# Mutating a minibinder against an ATP synthase delta/epsilon domain

A phenylalanine on a β-strand, with aliphatic and charged side chains around it, marks the binding site on this target: the ATP synthase F1 complex delta/epsilon subunit N-terminal domain-containing protein from the Parcubacteria group. All structures and effects on binding described here are inferred by computation, and none has been observed in an experiment.

Target sequence: MKLFIYSLKNTLFESEAESLTCETVNGQITILNNHEPLITLLKDGVIKIIDKNQKASYIQTMGGFLEIRGSNEVRCIIDQNITSQNEN

Starting minibinder, 76 residues: MSDLERVKRIYETKKPADALLEVLKLIRDKAKEKDLDVLAEFFEETVKEAEAHKGDGAVMANLYKIGKKGVKLLFQ

A model of the two together, with the target as the first chain:
């Protein structure tokens, strides 16, 4: 699937992904290729991404939004003010 | 009138589903105004979802939670 990760201000990156595991307000979900369309709220937690090379990437978020499009596209818009507490 | 007071007025004066739809549109428009194109596009999809599923309580409850986050992010 085509995965887009955005902050509120910026595009963070684009990647090809085989799976996305994230925490939603309705529980943890794992998204694979060609998932049905979905619009939901992300809660605080970790987004786990498995790419086509079996590499795991982890993104910490303070919540955000998840959109699954019918075109095998997944978009996360994350609240990434996470470093403000760690940088003080 | 602040944006937060405008949102409160909408919820006070309209039926819940109509109020949510209007608030989602305000969030979309505010995101466009701030040049947050991806966020604006996301909230456009929430508007479409609300229009298509206005009688579906589970969909509307989910969109209400999304709307609350949008208000917090853009109108504070």
């Amino acid at each position: 699937m085509k995965l887009f990760i955005y902050s509120l201000k910026n595009t963070l990156f684009e990647s090809e992904a085989e799976s996305l595991t994230c925490e939603t307000v309705n529980g943890q979900i794992t998204i694979l290729n060609n998932h049905e369309p979905l619009i939901t709220l992300l809660k605080d937690g970790v987004i786990k991404i498995i790419d086509k090379n079996q590499k795991a990437s982890y993104i910490q978020t303070m919540g955000g939004f998840l959109e699954i499009r019918g075109s095998n596209e997944v978009r996360c818009i994350i609240d990434q003010n996470i470093t403000s507490q760690n940088e003080n | 009138m602040s944006d937060l007071e405008r949102v409160k007025r909408i919820y006070e004066t309209k039926k819940p589903a109509d109020a949510l739809l209007e608030v989602l549109k305000l969030i979309r428009d505010k995101a466009k105004e701030k040049d947050l194109d991806v966020l604006a596009e996301f909230f456009e999809e929430t508007v479409k979802e609300a229009e298509a599923h206005k009688g579906d309580g589970a969909v509307m409850a989910n969109l209400y939670k999304i709307g609350k986050k949008g208000v917090k992010l853009l109108f504070q």

The binder lays its helices 3 and 4 across the target's strands, around target Phe65. Each variant is made from the best design so far, called the current lead, and is compared with it. The starting design is the first lead.

1. What does I66F do in binder helix 4? Prediction: a large loss. Binder Ile66 rests against target Ile39, Thr40, Leu41 and Phe65, whereas the phenylalanine variant cannot be placed reliably on the target. The ring is just as nonpolar but bigger and more rigid, so it may not fit this space.

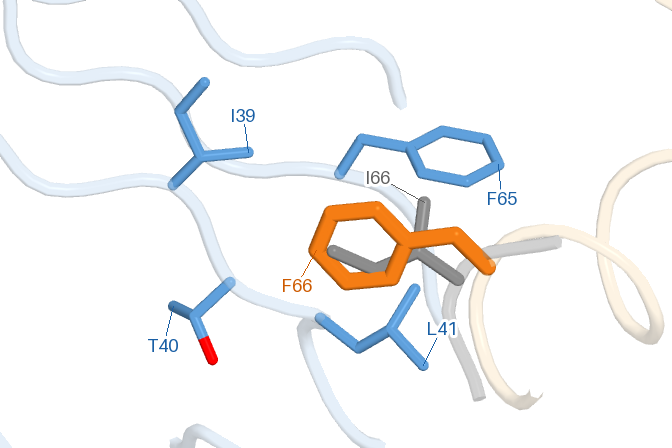
I66F beside target Ile39, Thr40, Leu41 and Phe65, with the old side chain gray, the new one orange and target residues blue. Dashes in these pictures mark polar contacts in a single prediction; the discussion ignores those that don't recur across predictions.

2. How does E45F, in helix 3, affect binding? Prediction: essentially no change. Binder Glu45 sits near the like charge of target Glu67. Phenylalanine removes that pairing and touches target Ile39, while binder Leu36 and Leu73 gain contact with target Leu8 and Asp79, respectively. These changes look helpful but bring no net benefit, and the lead stays.

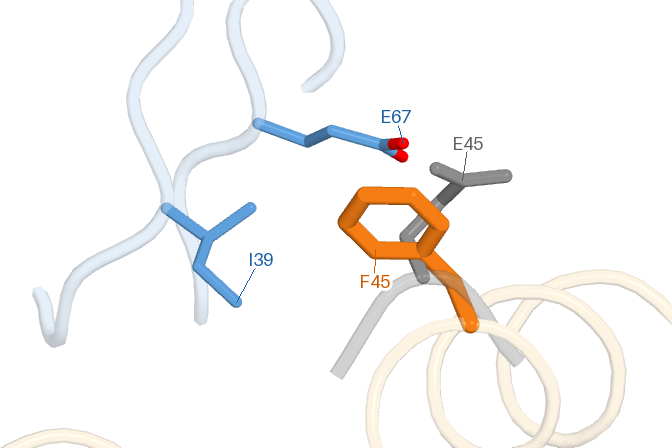
E45F with target Ile39 and Glu67.

3. What follows from K54R, in a binder loop? Prediction: the variant binds far more weakly. Binder Lys54 has no lasting contact with the target, and arginine keeps its positive charge, yet the modelled complex becomes uncertain. The contacts do not explain this result.

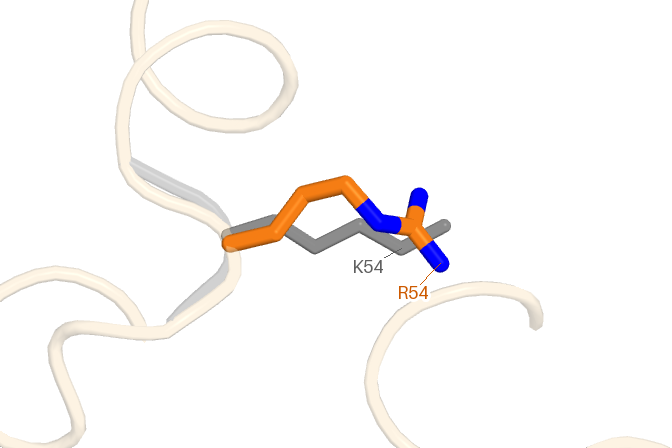
K54R laid onto the earlier design's pose, with no target residue close enough to draw.

4. What happens with E41K, in helix 3? Prediction: a large loss. Binder Glu41 forms salt bridges with target Arg69 and Arg75, and with lysine no dependable binding arrangement emerges. Reversing the charge probably turns attraction to these arginines into repulsion.

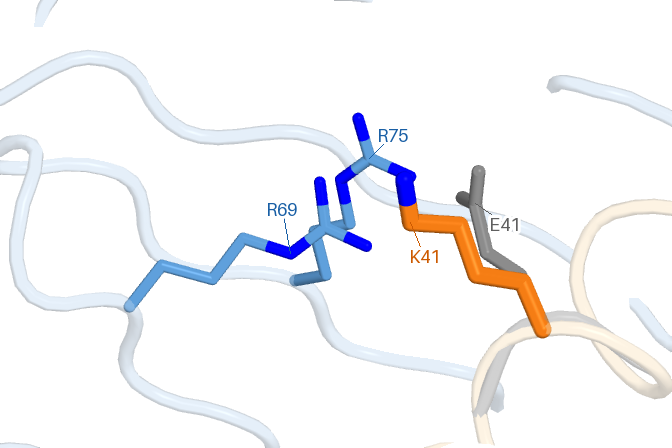
E41K laid onto the earlier design's pose, near target Arg69 and Arg75.

5. How does I66T fare in helix 4? Prediction: much weaker binding. Threonine is branched like isoleucine, but smaller and polar, and the fit against target Ile39, Thr40, Leu41 and Phe65 gives way to an uncertain placement. Together with I66F, this suggests that the position needs both the right size and a nonpolar surface.

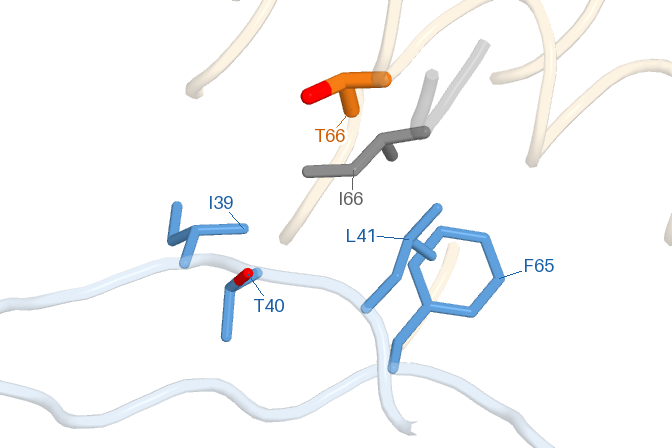
I66T with target Ile39, Thr40, Leu41 and Phe65.

6. What is the effect of E41F? Prediction: the binder holds on far more weakly. Phenylalanine cannot replace the salt bridges from binder Glu41 to target Arg69 and Arg75, and the model settles on no reliable complex. Since a neutral ring and a positive lysine both fare badly, the negative charge itself probably matters.

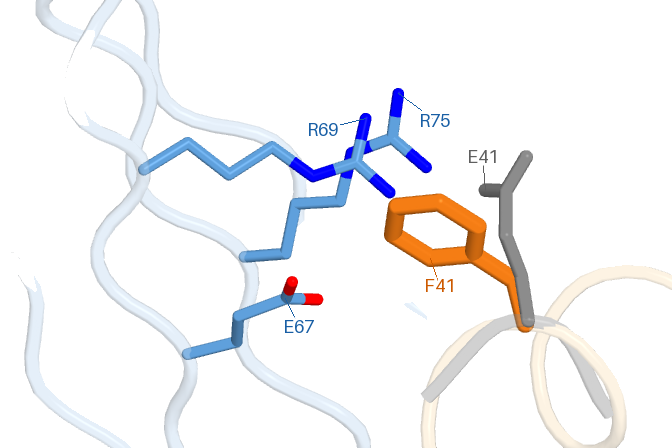
E41F laid onto the earlier design's pose, near target Glu67, Arg69 and Arg75.

7. What does L36M do in the loop before helix 3? Prediction: a gain. Binder Leu36 only grazes target Leu8 and Lys9, whereas methionine settles against Lys9. Its longer, flexible side chain may reach this target loop more easily, and the hydrocarbon stem of a lysine makes a suitable nonpolar partner. L36M is carried forward in the new lead.

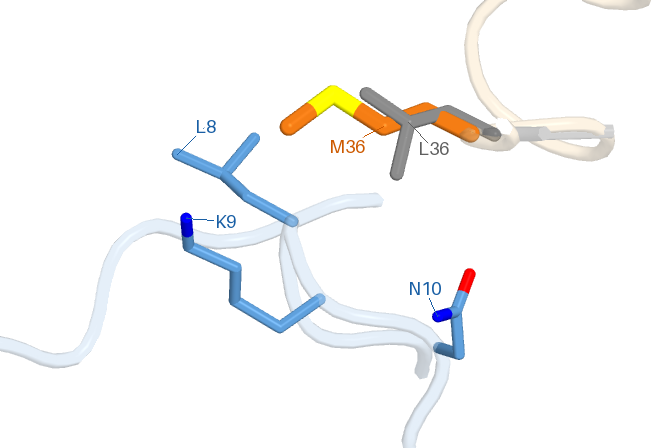
L36M with target Leu8, Lys9 and Asn10.

8. How does the lead respond to F43L, in helix 3? Prediction: it binds more weakly. Binder Phe43 leans on target Phe65, but leucine makes no sustained target contact. Binder Leu39 also loses target Ile77, binder Ile66 loses target Leu41, and binder Lys69 loses a hydrogen bond to the backbone of target Met62. A new hydrogen bond from binder Asn62 to target Thr40 does not compensate. The ring seems to support the surrounding fit as well as its own contact.

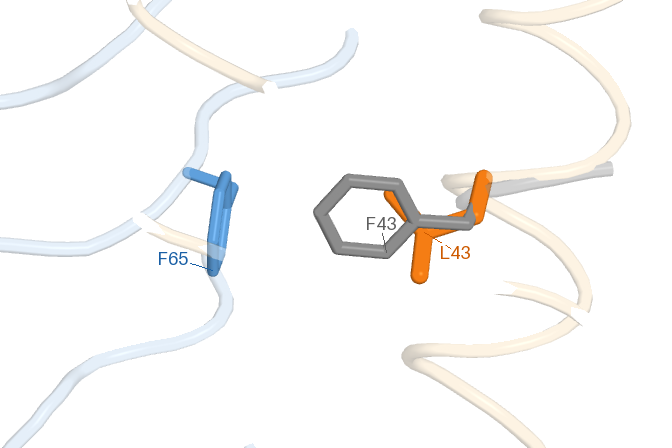
F43L with target Phe65.

9. What comes of pairing L39N with E45F, both in helix 3? Prediction: a large loss. In the lead, binder Leu39 lies against target Phe65 and Ile77, and binder Glu45 is near target Glu67. The double variant has no trustworthy placement. E45F alone made little difference in the starting design, so suspicion falls on putting polar asparagine against a nonpolar patch, although L39N is not tested alone.

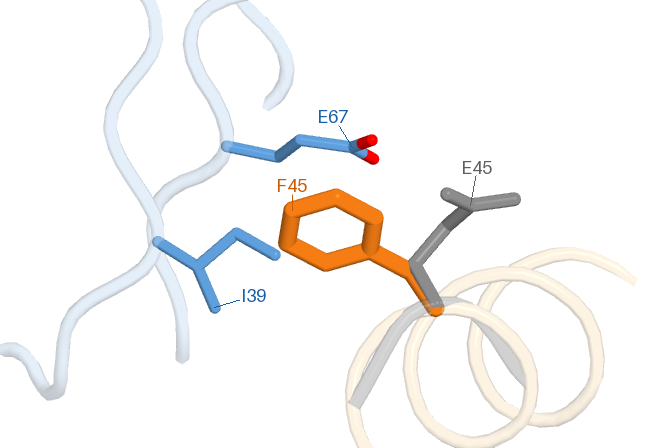
E45F from the double variant, laid onto the earlier design's pose near target Ile39 and Glu67.

10. What does N62Y do in helix 4? Prediction: binding is much weaker. Binder Asn62 hydrogen-bonds to the backbone of target Ile39. Tyrosine also makes that bond and adds both a hydrogen bond and side-chain contact with target Thr40, but binder Ile66 loses touch with target Ile39. The bulky ring may disturb the neighboring fit, though the contacts hardly account for so large a drop.

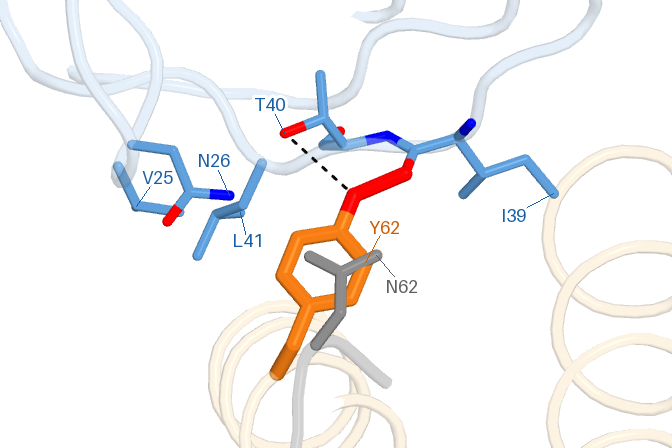
N62Y with target Val25, Asn26, Ile39, Thr40 and Leu41.

11. How does T46W, in helix 3, turn out? Prediction: a large loss. Binder Thr46 only brushes target Ile39, while tryptophan presses against Ile39 and Phe65 and hydrogen-bonds to Glu67. Binder Phe42 trades target Ile39 for Tyr6 and Arg75, binder Leu39 loses target Ile77, and the salt bridge from binder Glu41 to target Arg69 disappears. The broad, rigid ring appears to make its contacts by displacing those of its neighbors.

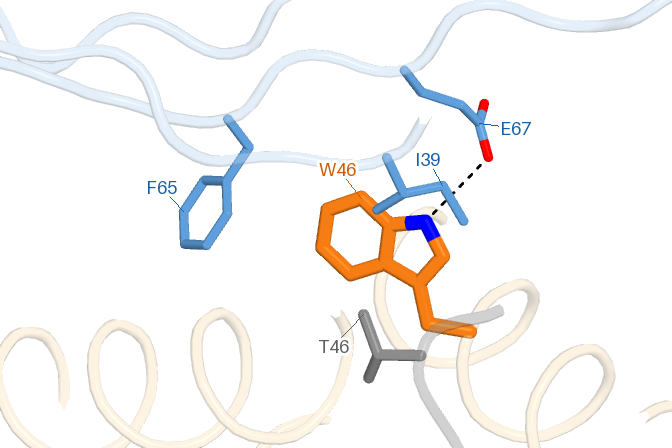
T46W with target Ile39, Phe65 and Glu67.

12. What is the result of K69D, in helix 4? Prediction: the variant binds far more weakly. Binder Lys69 lies along target Leu41 and Phe65 and donates a hydrogen bond to the backbone of target Met62. Aspartate still touches Leu41 and Phe65 but cannot donate that bond. It may also be repelled by target Asp79, which forms a salt bridge with Lys69 in the starting design.

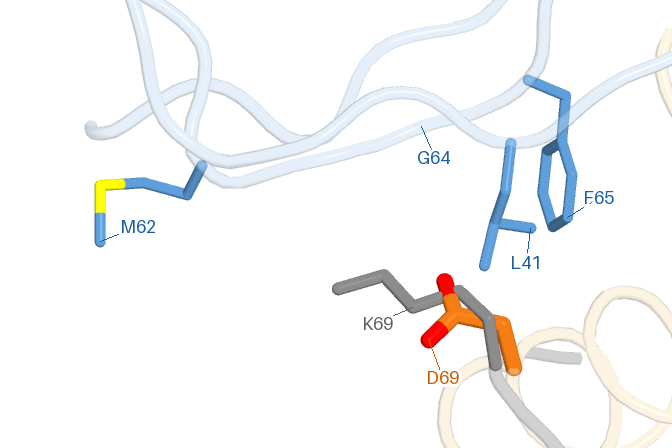
K69D with target Leu41, Met62, Gly64 and Phe65.

13. What does E45L do? Prediction: binding stays about the same. Leucine replaces the like-charge pairing with a simple contact to target Glu67, and binder Glu49 comes to touch target Ile39. As with E45F, removing an apparent repulsion earns nothing, suggesting that it costs little to begin with. The lead keeps Glu45.

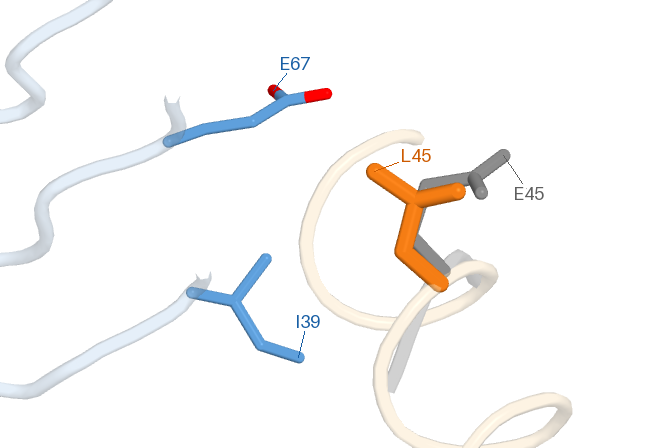
E45L with target Ile39 and Glu67.

14. What happens when V38Q in helix 3 is combined with K54P in a loop? Prediction: the variant binds more tightly. Binder Val38 contacts target Tyr6 and Ile77. Glutamine keeps Tyr6, gives up Ile77 and adds a hydrogen bond to target Arg75, while binder Leu73 loses target Leu8. Pro54, like the lysine it replaces, has no lasting target contact, though it may stiffen its loop. The gain cannot be assigned to either mutation alone, and both are carried forward.

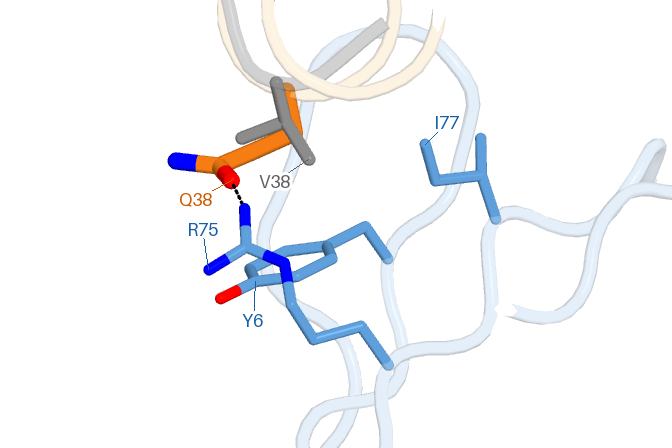
V38Q from the double variant, with target Tyr6, Arg75 and Ile77.

15. How does T46R affect the current lead? Prediction: a gain. Where binder Thr46 only skims target Ile39, arginine lies against it and forms a salt bridge with target Glu67. Binder Glu45 also gains a salt bridge to target Arg75, although binder Ile66 loses target Thr40 and binder Lys69 loses its bond to the backbone of target Met62. Unlike tryptophan, a slender, flexible arginine can probably reach Glu67 without crowding its neighbors. T46R joins the lead.

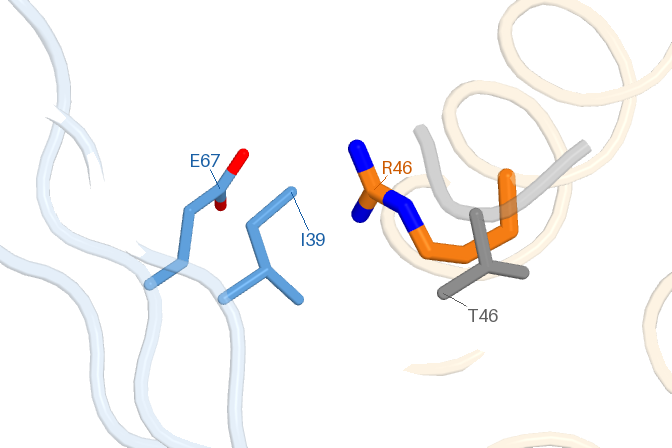
T46R with target Ile39 and Glu67.

16. What do Q38L in helix 3 and G70W in helix 4 do together? Prediction: much weaker binding. In the lead, binder Gln38 touches target Tyr6 and hydrogen-bonds to target Arg75, while binder Gly70 just grazes target Phe65. The variant's position on the target is unresolved. Leucine cannot make the hydrogen bond, and tryptophan may be too large for the space left by glycine, but the two effects cannot be separated.

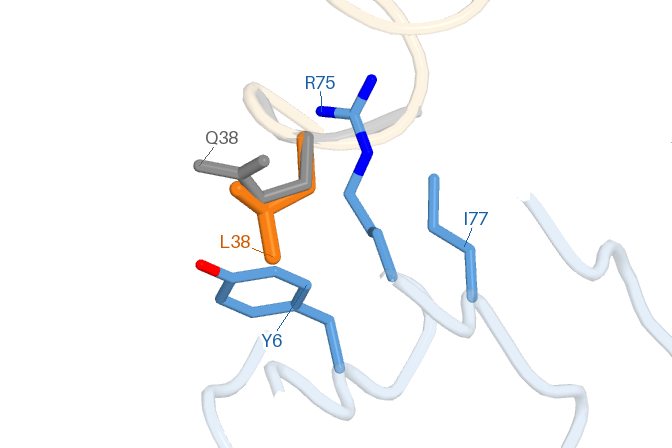
Q38L from the double variant, laid onto the earlier design's pose near target Tyr6, Arg75 and Ile77.

17. What is the effect of Q38M? Prediction: a loss. Methionine keeps the contact with target Tyr6 but lacks the hydrogen bond to target Arg75, and binder Phe42 loses touch with target Glu67. Because methionine and glutamine are similar in length, the result suggests that the polar amide is useful here. The lead keeps Gln38.

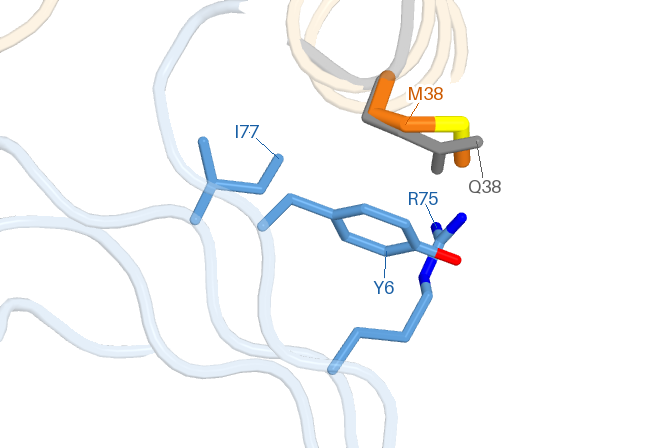
Q38M with target Tyr6, Arg75 and Ile77.

The best design overall is variant 15, which carries L36M, V38Q, T46R and K54P. It is predicted to bind far more tightly than the starting design, and its interface is modelled with confidence.

Final sequence: MSDLERVKRIYETKKPADALLEVLKLIRDKAKEKDMDQLAEFFEERVKEAEAHPGDGAVMANLYKIGKKGVKLLFQ

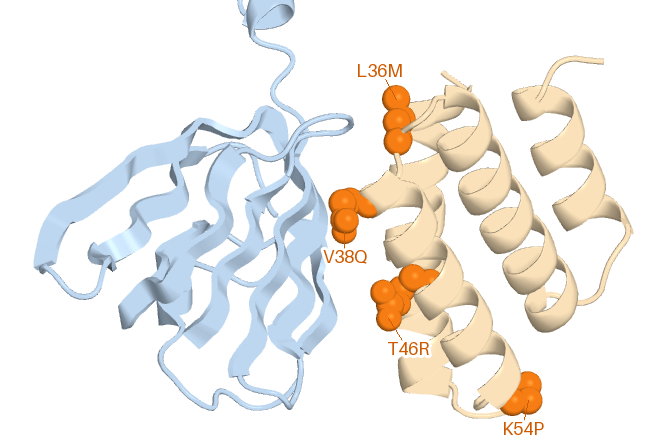
The final complex, with the target pale blue, the binder pale orange and side chains that differ from the start as orange spheres.

What does this target want from a binder? The predictions favor a closely fitted nonpolar center around target Phe65, Ile39 and Ile77. Binder Leu39, Phe42, Phe43, Ile66 and Leu73 supply it, with the best evidence for an aromatic ring at 43 and a medium-sized aliphatic side chain at 66. Beside them, a small polar Asn62 suits the backbone of target Ile39, and a long, positive Lys69 suits the surface at target Leu41 and Phe65.

Around the center, the predictions favor side chains matched to the target's charges: binder Glu41 and Gln38 toward target Arg75, and binder Arg46 toward target Glu67. Flexible Met36 reaches the target loop at Leu8 and Lys9. Binder position 45 tolerates glutamate, leucine or phenylalanine in the earlier leads, while Pro54 is retained without separate evidence of its value.

The predictions argue against bulky rings at binder positions 46, 62 and 66, threonine at 66, leucine at 43, methionine at 38, removing the negative charge at 41 and reversing the charge at 69. Arginine at 54 is also disfavored, for reasons that remain unclear. New contacts look most promising when they leave the nonpolar center in place.